Substitution trials on a nanobody against an Ixodes secreted protein

The surface covered by the binder was a set of strands exposing isoleucine, tyrosine and lysine side chains, bordered by loops with charged residues and a short helical stretch. It belonged to a putative 8.9 kDa secreted protein from Ixodes ticks, and the binder was a 118-residue nanobody. All structures, and all verdicts on whether binding rose or fell, came from computation and were not measured.

Target sequence: MPSPVGVLYAAAVVVAFCHISDGSISRVAVPVKNGKCAYDGHLLSHNYALDRQSPCEKVICDTKQRVVYIGLCSPVANPENCEIRTREERYPYCCPQPYCGKP

Starting nanobody: QVQLVESGGGLVQPGGSLRLSCVASGFRVILYEMNWFRQAPGKEREFVAGVAKISGSTYYADSVKGRFTVSRDDAKNTVYLQMNSLKPEDTGVYYCKRTTNDPEDDLWGQGTQVTVSS

Here is the predicted structure of the unmutated complex.
């Protein structure tokens, strides 16, 4: 991997996947037990997507590669310094959002 | 803020091509199964093509295999439907859908009209 600047992490085509973690998506190695990913107290079937509230994340099991993909909340753009609010809902609705409404 | 917006529809002659776009907001398309459906006047919505979450594996209704190609651009957070060799039977409103294990969390776009006519 030649590009030290991490300018996105690599060449263009392979680059579509050079951003395997763009701040919104992570890969976490997990044990596979009886054909299921074991992650944080959950047993997930291959390709099952678990939408969690606490932590606010989406978890997708890949038993073939023995990982879970973690969908994280995106960074919040808040140029107007509005109140940041979260909801008691499952991902992605629990992600922090600016609330700039007037009464 | 969580939404899908389709574009790229229009009027085209038989044998022509169109490329539809579905831009997603509020979530990352790679984390979901993303599908295209279409609805002809007086008929129910029918599945056209889809792309699997993560892997990006594609699948197609028999009526469009070999003519349509679905794809996902993760950097642009957009799903495309390339439609070639269009037929009058392809006429309808094309919808992008985000599909999950929970039908209550399914999300539809507003649709884009495709008309194939001489």
């Amino acid at each position: 991997m030649p590009s030290p600047v991490g300018v996105l992490y690599a060449a263009a085509v392979v680059v579509a996947f050079c951003h395997i973690s763009d701040g919104s998506i992570s890969r976490v190695a997990v044990p596979v037990k009886n054909g299921k990913c074991a992650y944080d107290g959950h047993l997930l079937s291959h390709n099952y997507a678990l939408d969690r509230q606490s932590p606010c994340e989406k978890v997708i099991c890949d038993t073939k590669q023995r990982v879970v993909y973690i969908g994280l909340c995106s960074p919040v753009a808040n140029p107007e310094n509005c109140e940041i609010r979260t909801r008691e809902e499952r991902y992605p609705y629990c992600c922090p959002q600016p609330y700039c409404g007037k009464p | 803020q969580v939404q899908l917006v389709e574009s790229g529809g229009g009027l085209v002659q038989p044998g022509g091509s169109l490329r539809l776009s579905c831009v997603a907001s509020g979530f990352r398309v790679i984390l979901y199964e993303m599908n295209w459906f279409r609805q002809a006047p007086g008929k129910e919505r029918e599945f056209v093509a889809g792309v699997a979450k993560i892997s990006g594996s594609t699948y197609y209704a028999d009526s469009v295999k070999g003519r349509f190609t679905v794809s996902r651009d993760d950097a642009k957070n957009t799903v495309y439907l390339q439609m070639n060799s269009l037929k009058p039977e392809d006429t309808g409103v094309y919808y992008c859908k985000r599909t999950t294990n929970d039908p209550e969390d399914d999300l539809w776009g507003q649709g884009t009209q495709v008309t194939v006519s001489s």

Numbering runs sequentially along each chain and follows no antibody scheme. Every substitution was made in the binder, and each trial was built on and compared with the parent, the best design up to that point.

Trial 1 introduced Y32N into CDR1, and predicted binding was greatly weakened. The binder's Tyr32 had rested against target Lys58, and the variant could not be placed reliably on the target. An aromatic ring can lie along the hydrocarbon stem of a lysine, which the short, polar asparagine presumably could not reproduce.

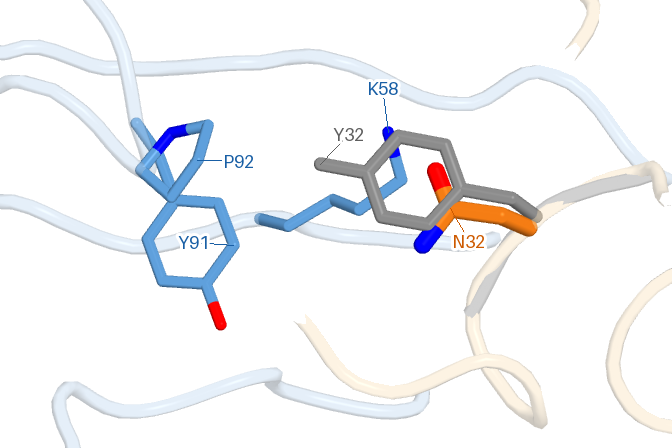
Y32N laid onto the parent's pose near target Lys58, Tyr91 and Pro92, with the old side chain gray, the new one orange and target residues blue. The close-ups each come from a single predicted structure, whose polar contacts are dashed; the description keeps to bonds found in a majority of the models.

With I30L in trial 2, the binder was expected to bind far less tightly. Ile30 in CDR1 had leaned on target Ile25, and no dependable binding mode emerged with leucine. The two are equally large and similarly hydrophobic, so isoleucine's branching near the backbone may have mattered for the fit or the loop's shape.

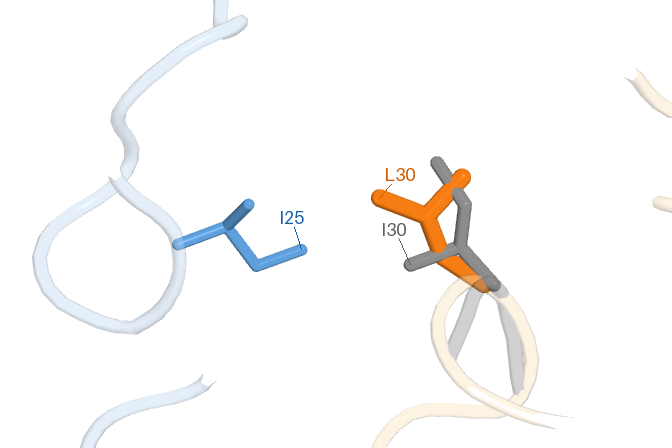
I30L laid onto the parent's pose beside target Ile25.

Carrying G26L+R28N+L31I, all in CDR1, the trial 3 design was probably a weaker binder than the parent. Gly26 had only grazed target Pro92, and Arg28 target Asp22 and Ser24, whereas Leu31 had nestled among target Ile25, Lys58, Ile60, Gly71 and Tyr91. Disturbing that well-surrounded leucine was a plausible cause, but the variant's placement was uncertain and the substitutions could not be separated.

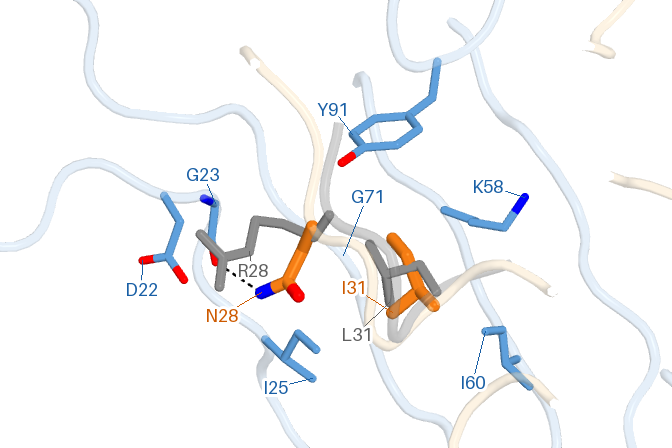
L31I and R28N with target Asp22, Gly23, Ile25, Lys58, Ile60, Gly71 and Tyr91.

In trial 4, the Y32L variant performed far worse than the parent in the prediction. No trustworthy complex replaced the one in which the binder's Tyr32 met target Lys58. Leucine is hydrophobic but has no flat ring or hydroxyl, which suggested that nonpolar character alone was insufficient.

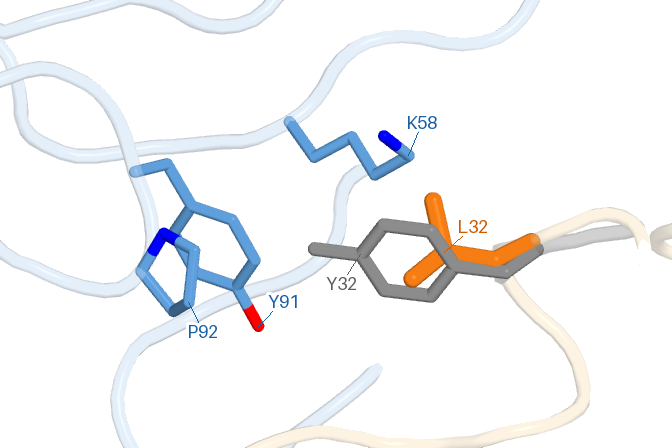
Y32L superimposed on the parent's pose near target Lys58, Tyr91 and Pro92.

For Y32T in trial 5, binding was likely much poorer than the parent's. Threonine kept a hydroxyl at this CDR1 position, but on a side chain probably too short to cover target Lys58 as tyrosine had. The binding mode was again unresolved.

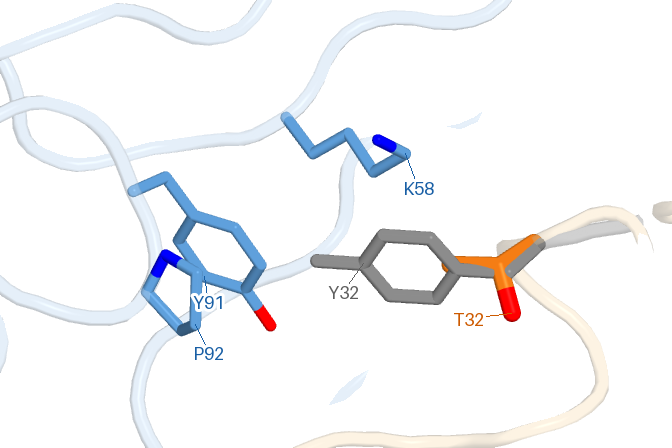
Y32T overlaid on the parent's pose with target Lys58, Tyr91 and Pro92.

Once L31I+I54P+D105T was in the sequence in trial 6, predicted affinity was much lower. All three CDRs were altered: Leu31 had occupied the hydrophobic patch on the target's strands, Ile54 had lain against target Ile60 and Tyr69, and Asp105 had hydrogen bonded to target Tyr93. Proline could have distorted CDR2, but with no reliable structure the loss could not be assigned to one change.

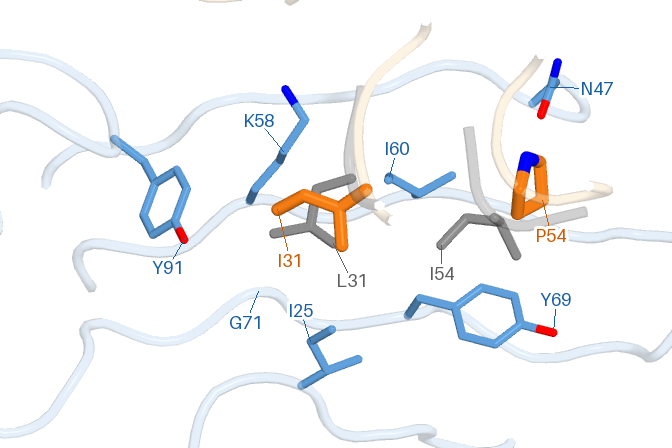
L31I and I54P laid onto the parent's pose among target Ile25, Asn47, Lys58, Ile60, Tyr69, Gly71 and Tyr91.

When L31F was introduced in trial 7, modelled binding was weakened. The phenylalanine in CDR1 kept leucine's contacts with target Ile25, Lys58, Ile60 and Gly71, but reached target Ile70 in place of Tyr91. The patch could evidently accommodate a ring, yet seemed to suit the shape of leucine better.

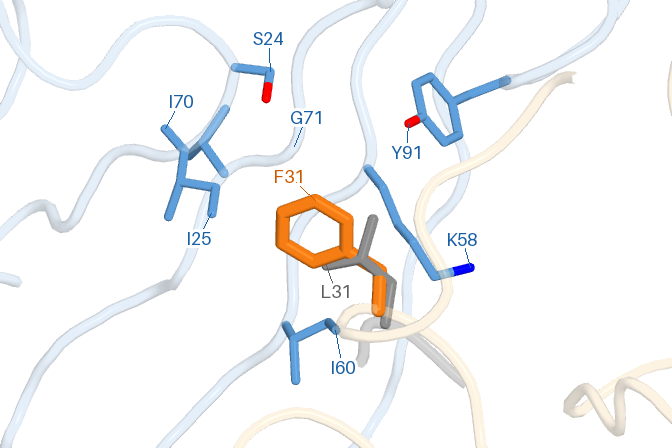
L31F with target Ser24, Ile25, Lys58, Ile60, Ile70, Gly71 and Tyr91.

With K53P+S57G+D105E in trial 8, much looser binding was expected. Lys53 in CDR2 had hydrogen bonded to the backbone of target Asn47 while lying against that residue and Ile60, and proline cannot donate such a bond. Binder Ser57 had made no consistent contact, and glutamate at 105 retained a negative charge that had sat near target Asp51. The variant found no convincing placement, and the share of each change remained unknown.

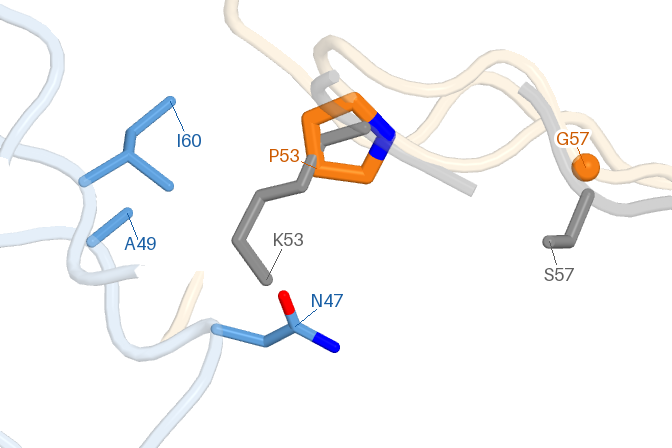
K53P and S57G near target Asn47, Ala49 and Ile60.

Carrying K53Y alone, the trial 9 design was probably a far weaker binder than the parent. Its position on the target could not be established. The flexible stem and terminal amine of binder Lys53 apparently served two purposes, covering target Ile60 and reaching the Asn47 backbone, that a rigid ring could not combine.

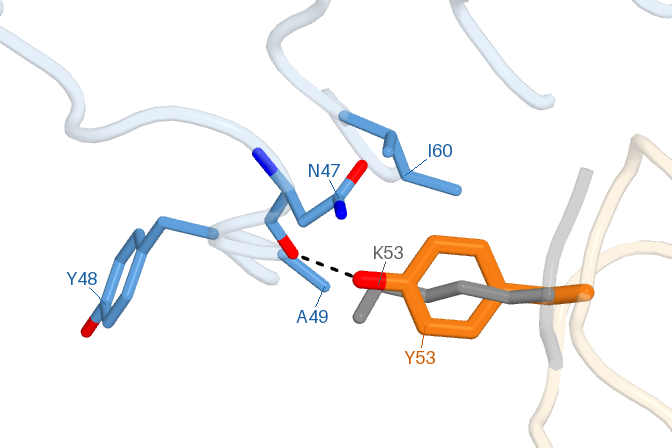
K53Y beside target Asn47, Tyr48, Ala49 and Ile60.

The N101V variant of trial 10 was predicted to perform far worse than the parent. Asn101 in CDR3 had only brushed target Tyr48, and the valine variant gave no dependable complex. So light a contact did not explain so large a loss, although the loop may have relied on asparagine's polarity or backbone preferences.

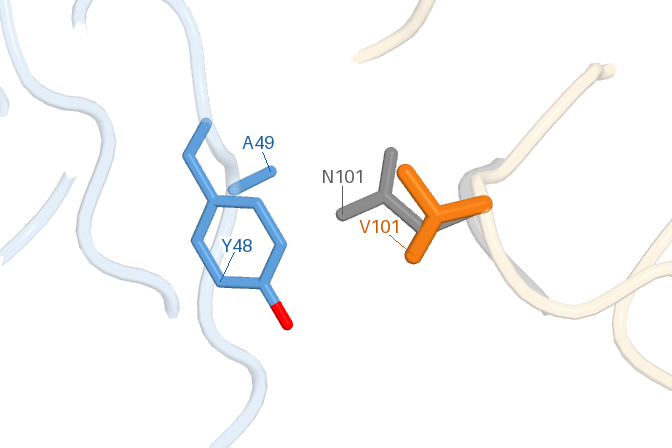
N101V laid onto the parent's pose near target Tyr48 and Ala49.

For G26N+R98L+D105Y in trial 11, binding was likely better than the parent's. In CDR3, Arg98 and Asp105 both gave up hydrogen bonds to target Tyr93. Leu98 made no lasting contact, but Tyr105 settled against target Arg90 and Tyr93, and the negative charge near target Asp51 was gone. In CDR1, Asn26 lightly touched target Ser74 and Gln97 as well as Pro92, and framework Val2 gained contact with that proline. Aromatic packing and relief of repulsion were reasonable explanations, though no substitution was isolated. All three were carried forward.

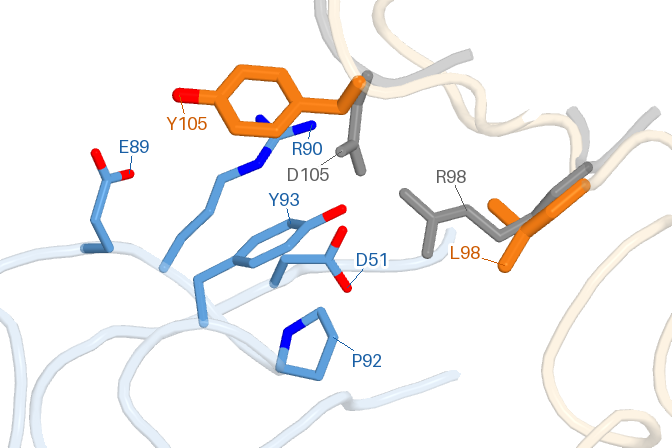
D105Y and R98L with target Asp51, Glu89, Arg90, Pro92 and Tyr93.

Once N26R was added in trial 12, computed affinity was higher. The glancing contacts of binder Asn26 gave way to a hydrogen bond between the backbone of Arg26 and target Asp22. Arginine's charge should suit an acidic neighbour, but the bond came from the main chain, so the gain may have reflected a better seating of CDR1. This variant became the parent.

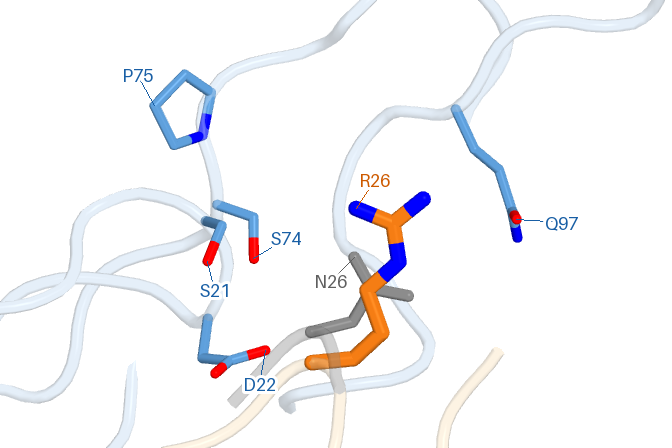
N26R with target Ser21, Asp22, Ser74, Pro75 and Gln97.

When Y105K was introduced in trial 13, predicted binding was sharply weakened. In this parent, Tyr105 of CDR3 hydrogen bonded to target Glu89 besides lying against Arg90 and Tyr93, whereas lysine only skimmed Glu89 and Tyr93. Binder Arg26 and Phe27 also lost their hydrogen bonds to target Asp22, and binder Arg28 its bond to the backbone of target Gly23. The ring therefore appeared to help steady the wider interface, which a charge complementary to Glu89 did not achieve.

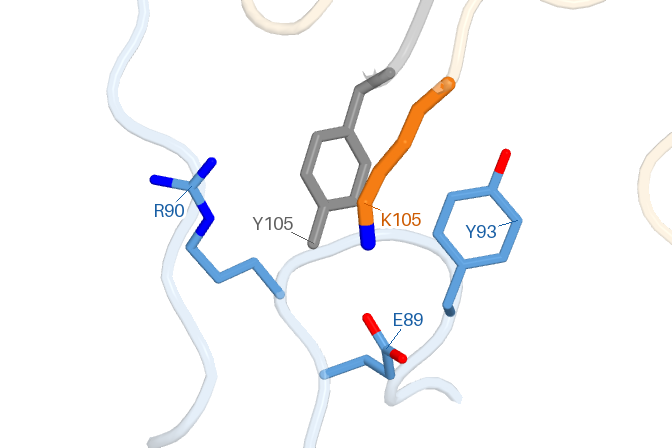
Y105K beside target Glu89, Arg90 and Tyr93.

With T100Q in trial 14, the binder was expected to bind less tightly. Thr100 in CDR3 had been in marginal contact with target Arg90, and glutamine instead grazed target Asp51 and Lys58. Binder Asn101 gained packing against target Tyr48, but binder Tyr105 lost both its bond to target Glu89 and its contact with Tyr93. The longer side chain seemed to rearrange the loop at the tyrosine's expense.

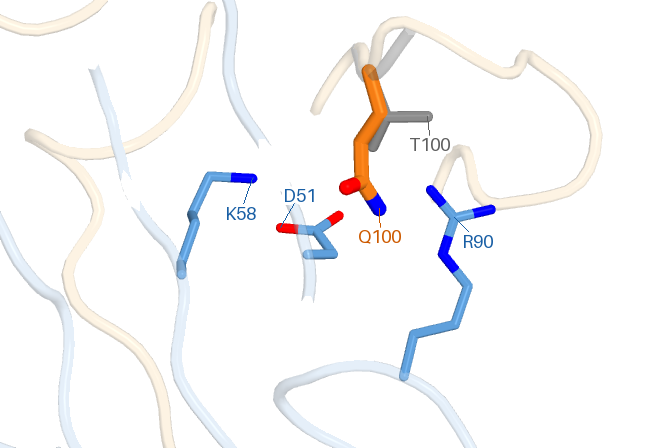
T100Q with target Asp51, Lys58 and Arg90.

Carrying Y32W+N101L+Y105E, the trial 15 design was probably a much weaker binder than the parent. The binder's ring against target Lys58 was enlarged, the asparagine that by now hydrogen bonded to the backbone of target Ala49 became nonpolar, and an acid replaced the tyrosine bonded to target Glu89. Any of these might have hurt, and no credible complex was available to distinguish them.

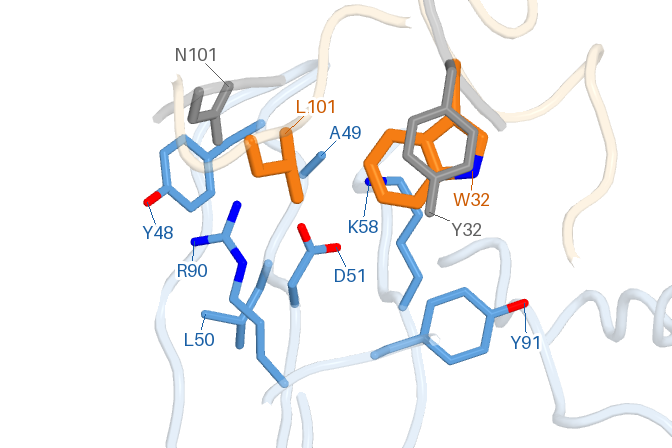
N101L and Y32W laid onto the parent's pose near target Tyr48, Ala49, Leu50, Asp51, Lys58, Arg90 and Tyr91.

In trial 16, the F27W+K53Y+I54M variant performed far worse than the parent in the modelling. Phe27 in CDR1 had shared a main-chain hydrogen bond with target Asp22, while Lys53 and Ile54 in CDR2 had together covered target Asn47, Ile60 and Tyr69. The variant could not be positioned with confidence. K53Y had already been costly alone on the starting design, so little could be concluded about the other two.

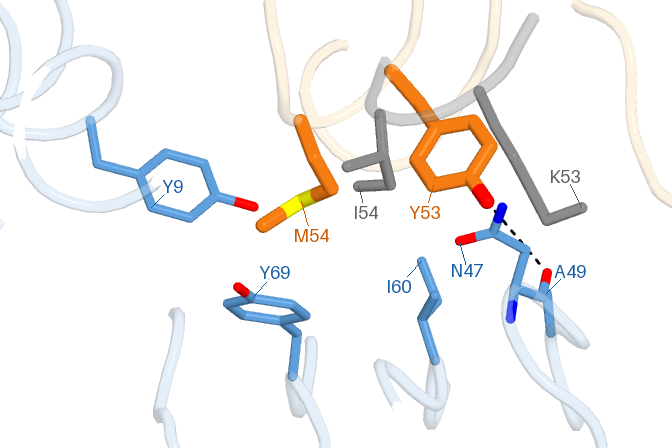
K53Y and I54M with target Tyr9, Asn47, Ala49, Ile60 and Tyr69.

For Y32R in trial 17, binding was likely far poorer than the parent's, and no reliable arrangement was found. Arginine would have brought a positive charge close to target Lys58. Since the neutral replacements had also fared badly, the simpler inference was that this CDR1 position depended on the particular shape of tyrosine.

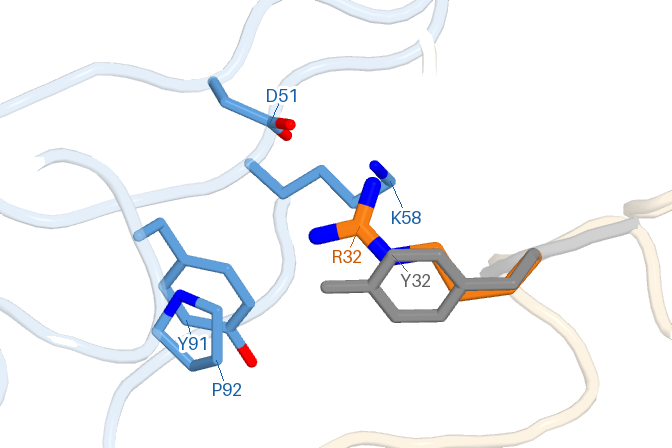
Y32R overlaid on the parent's pose near target Asp51, Lys58, Tyr91 and Pro92.

Once F27Q was in CDR1 in trial 18, predicted affinity was much lower. The binder shifted, and Gln27 lay against target Pro92 in place of the main-chain bond to Asp22. Binder Ile30 and Leu31 gained contacts with target Ile25 and Gly71, respectively, but binder Arg26 lost its bond to Asp22 and Val2 left target Pro92 and Tyr93. Phenylalanine's side chain had probably helped hold the loop where its backbone could meet the target.

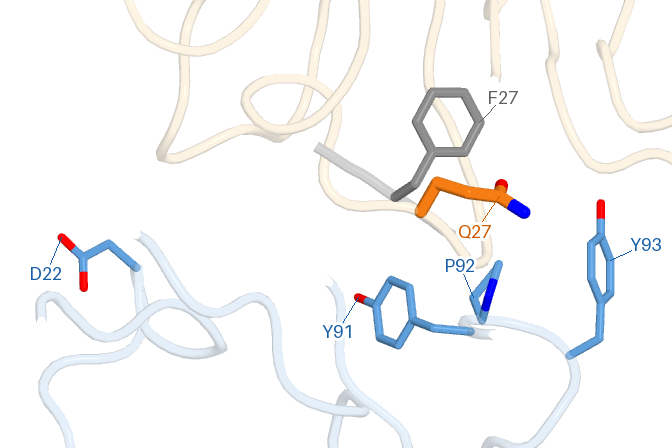
F27Q with target Asp22, Tyr91, Pro92 and Tyr93.

The best design overall came from trial 12 and differed from the start by G26R+R98L+D105Y. It was predicted to bind far better than the starting nanobody, with a moderately confident modelled interface.

Final nanobody: QVQLVESGGGLVQPGGSLRLSCVASRFRVILYEMNWFRQAPGKEREFVAGVAKISGSTYYADSVKGRFTVSRDDAKNTVYLQMNSLKPEDTGVYYCKLTTNDPEYDLWGQGTQVTVSS

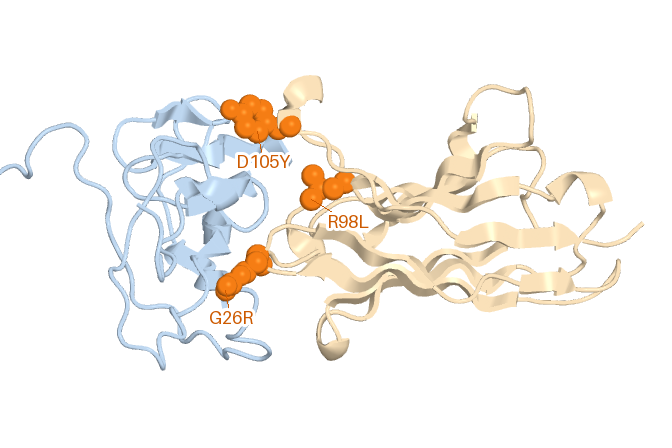
The whole final complex, with the target pale blue, the binder pale orange and the side chains that differ from the start as orange spheres.

The predictions favored a binder that covered the target's strands with closely fitted side chains: Leu31 against target Ile25, Lys58 and Ile60, Tyr32 along target Lys58, and Lys53 reaching the backbone of target Asn47. Binder Ile54 completed this cover at target Ile60 and Tyr69, though it was never changed alone.

On one flank, they favored a CDR1 that hydrogen bonded to target Asp22 and Gly23, with arginine at 26, Phe27 and Arg28, supported by framework Asn77 at target Asp22 and Ala75 at target His19. On the other, they favored tyrosine at binder position 105, bonded to target Glu89 and lying against Arg90 and Tyr93. Nearby, binder Asp102 formed a salt bridge with target Arg90, Asn101 bonded to the backbone of target Ala49, and Val2 met target Pro92 and Tyr93.

The changes to avoid, by these predictions, were replacing binder Tyr32 or Lys53, enlarging Leu31 or Thr100, putting a charge at 105, making Phe27 polar or making Asn101 hydrophobic. Even exchanging Ile30 for leucine was strongly disfavored, so chemical similarity was no assurance of a tolerated substitution.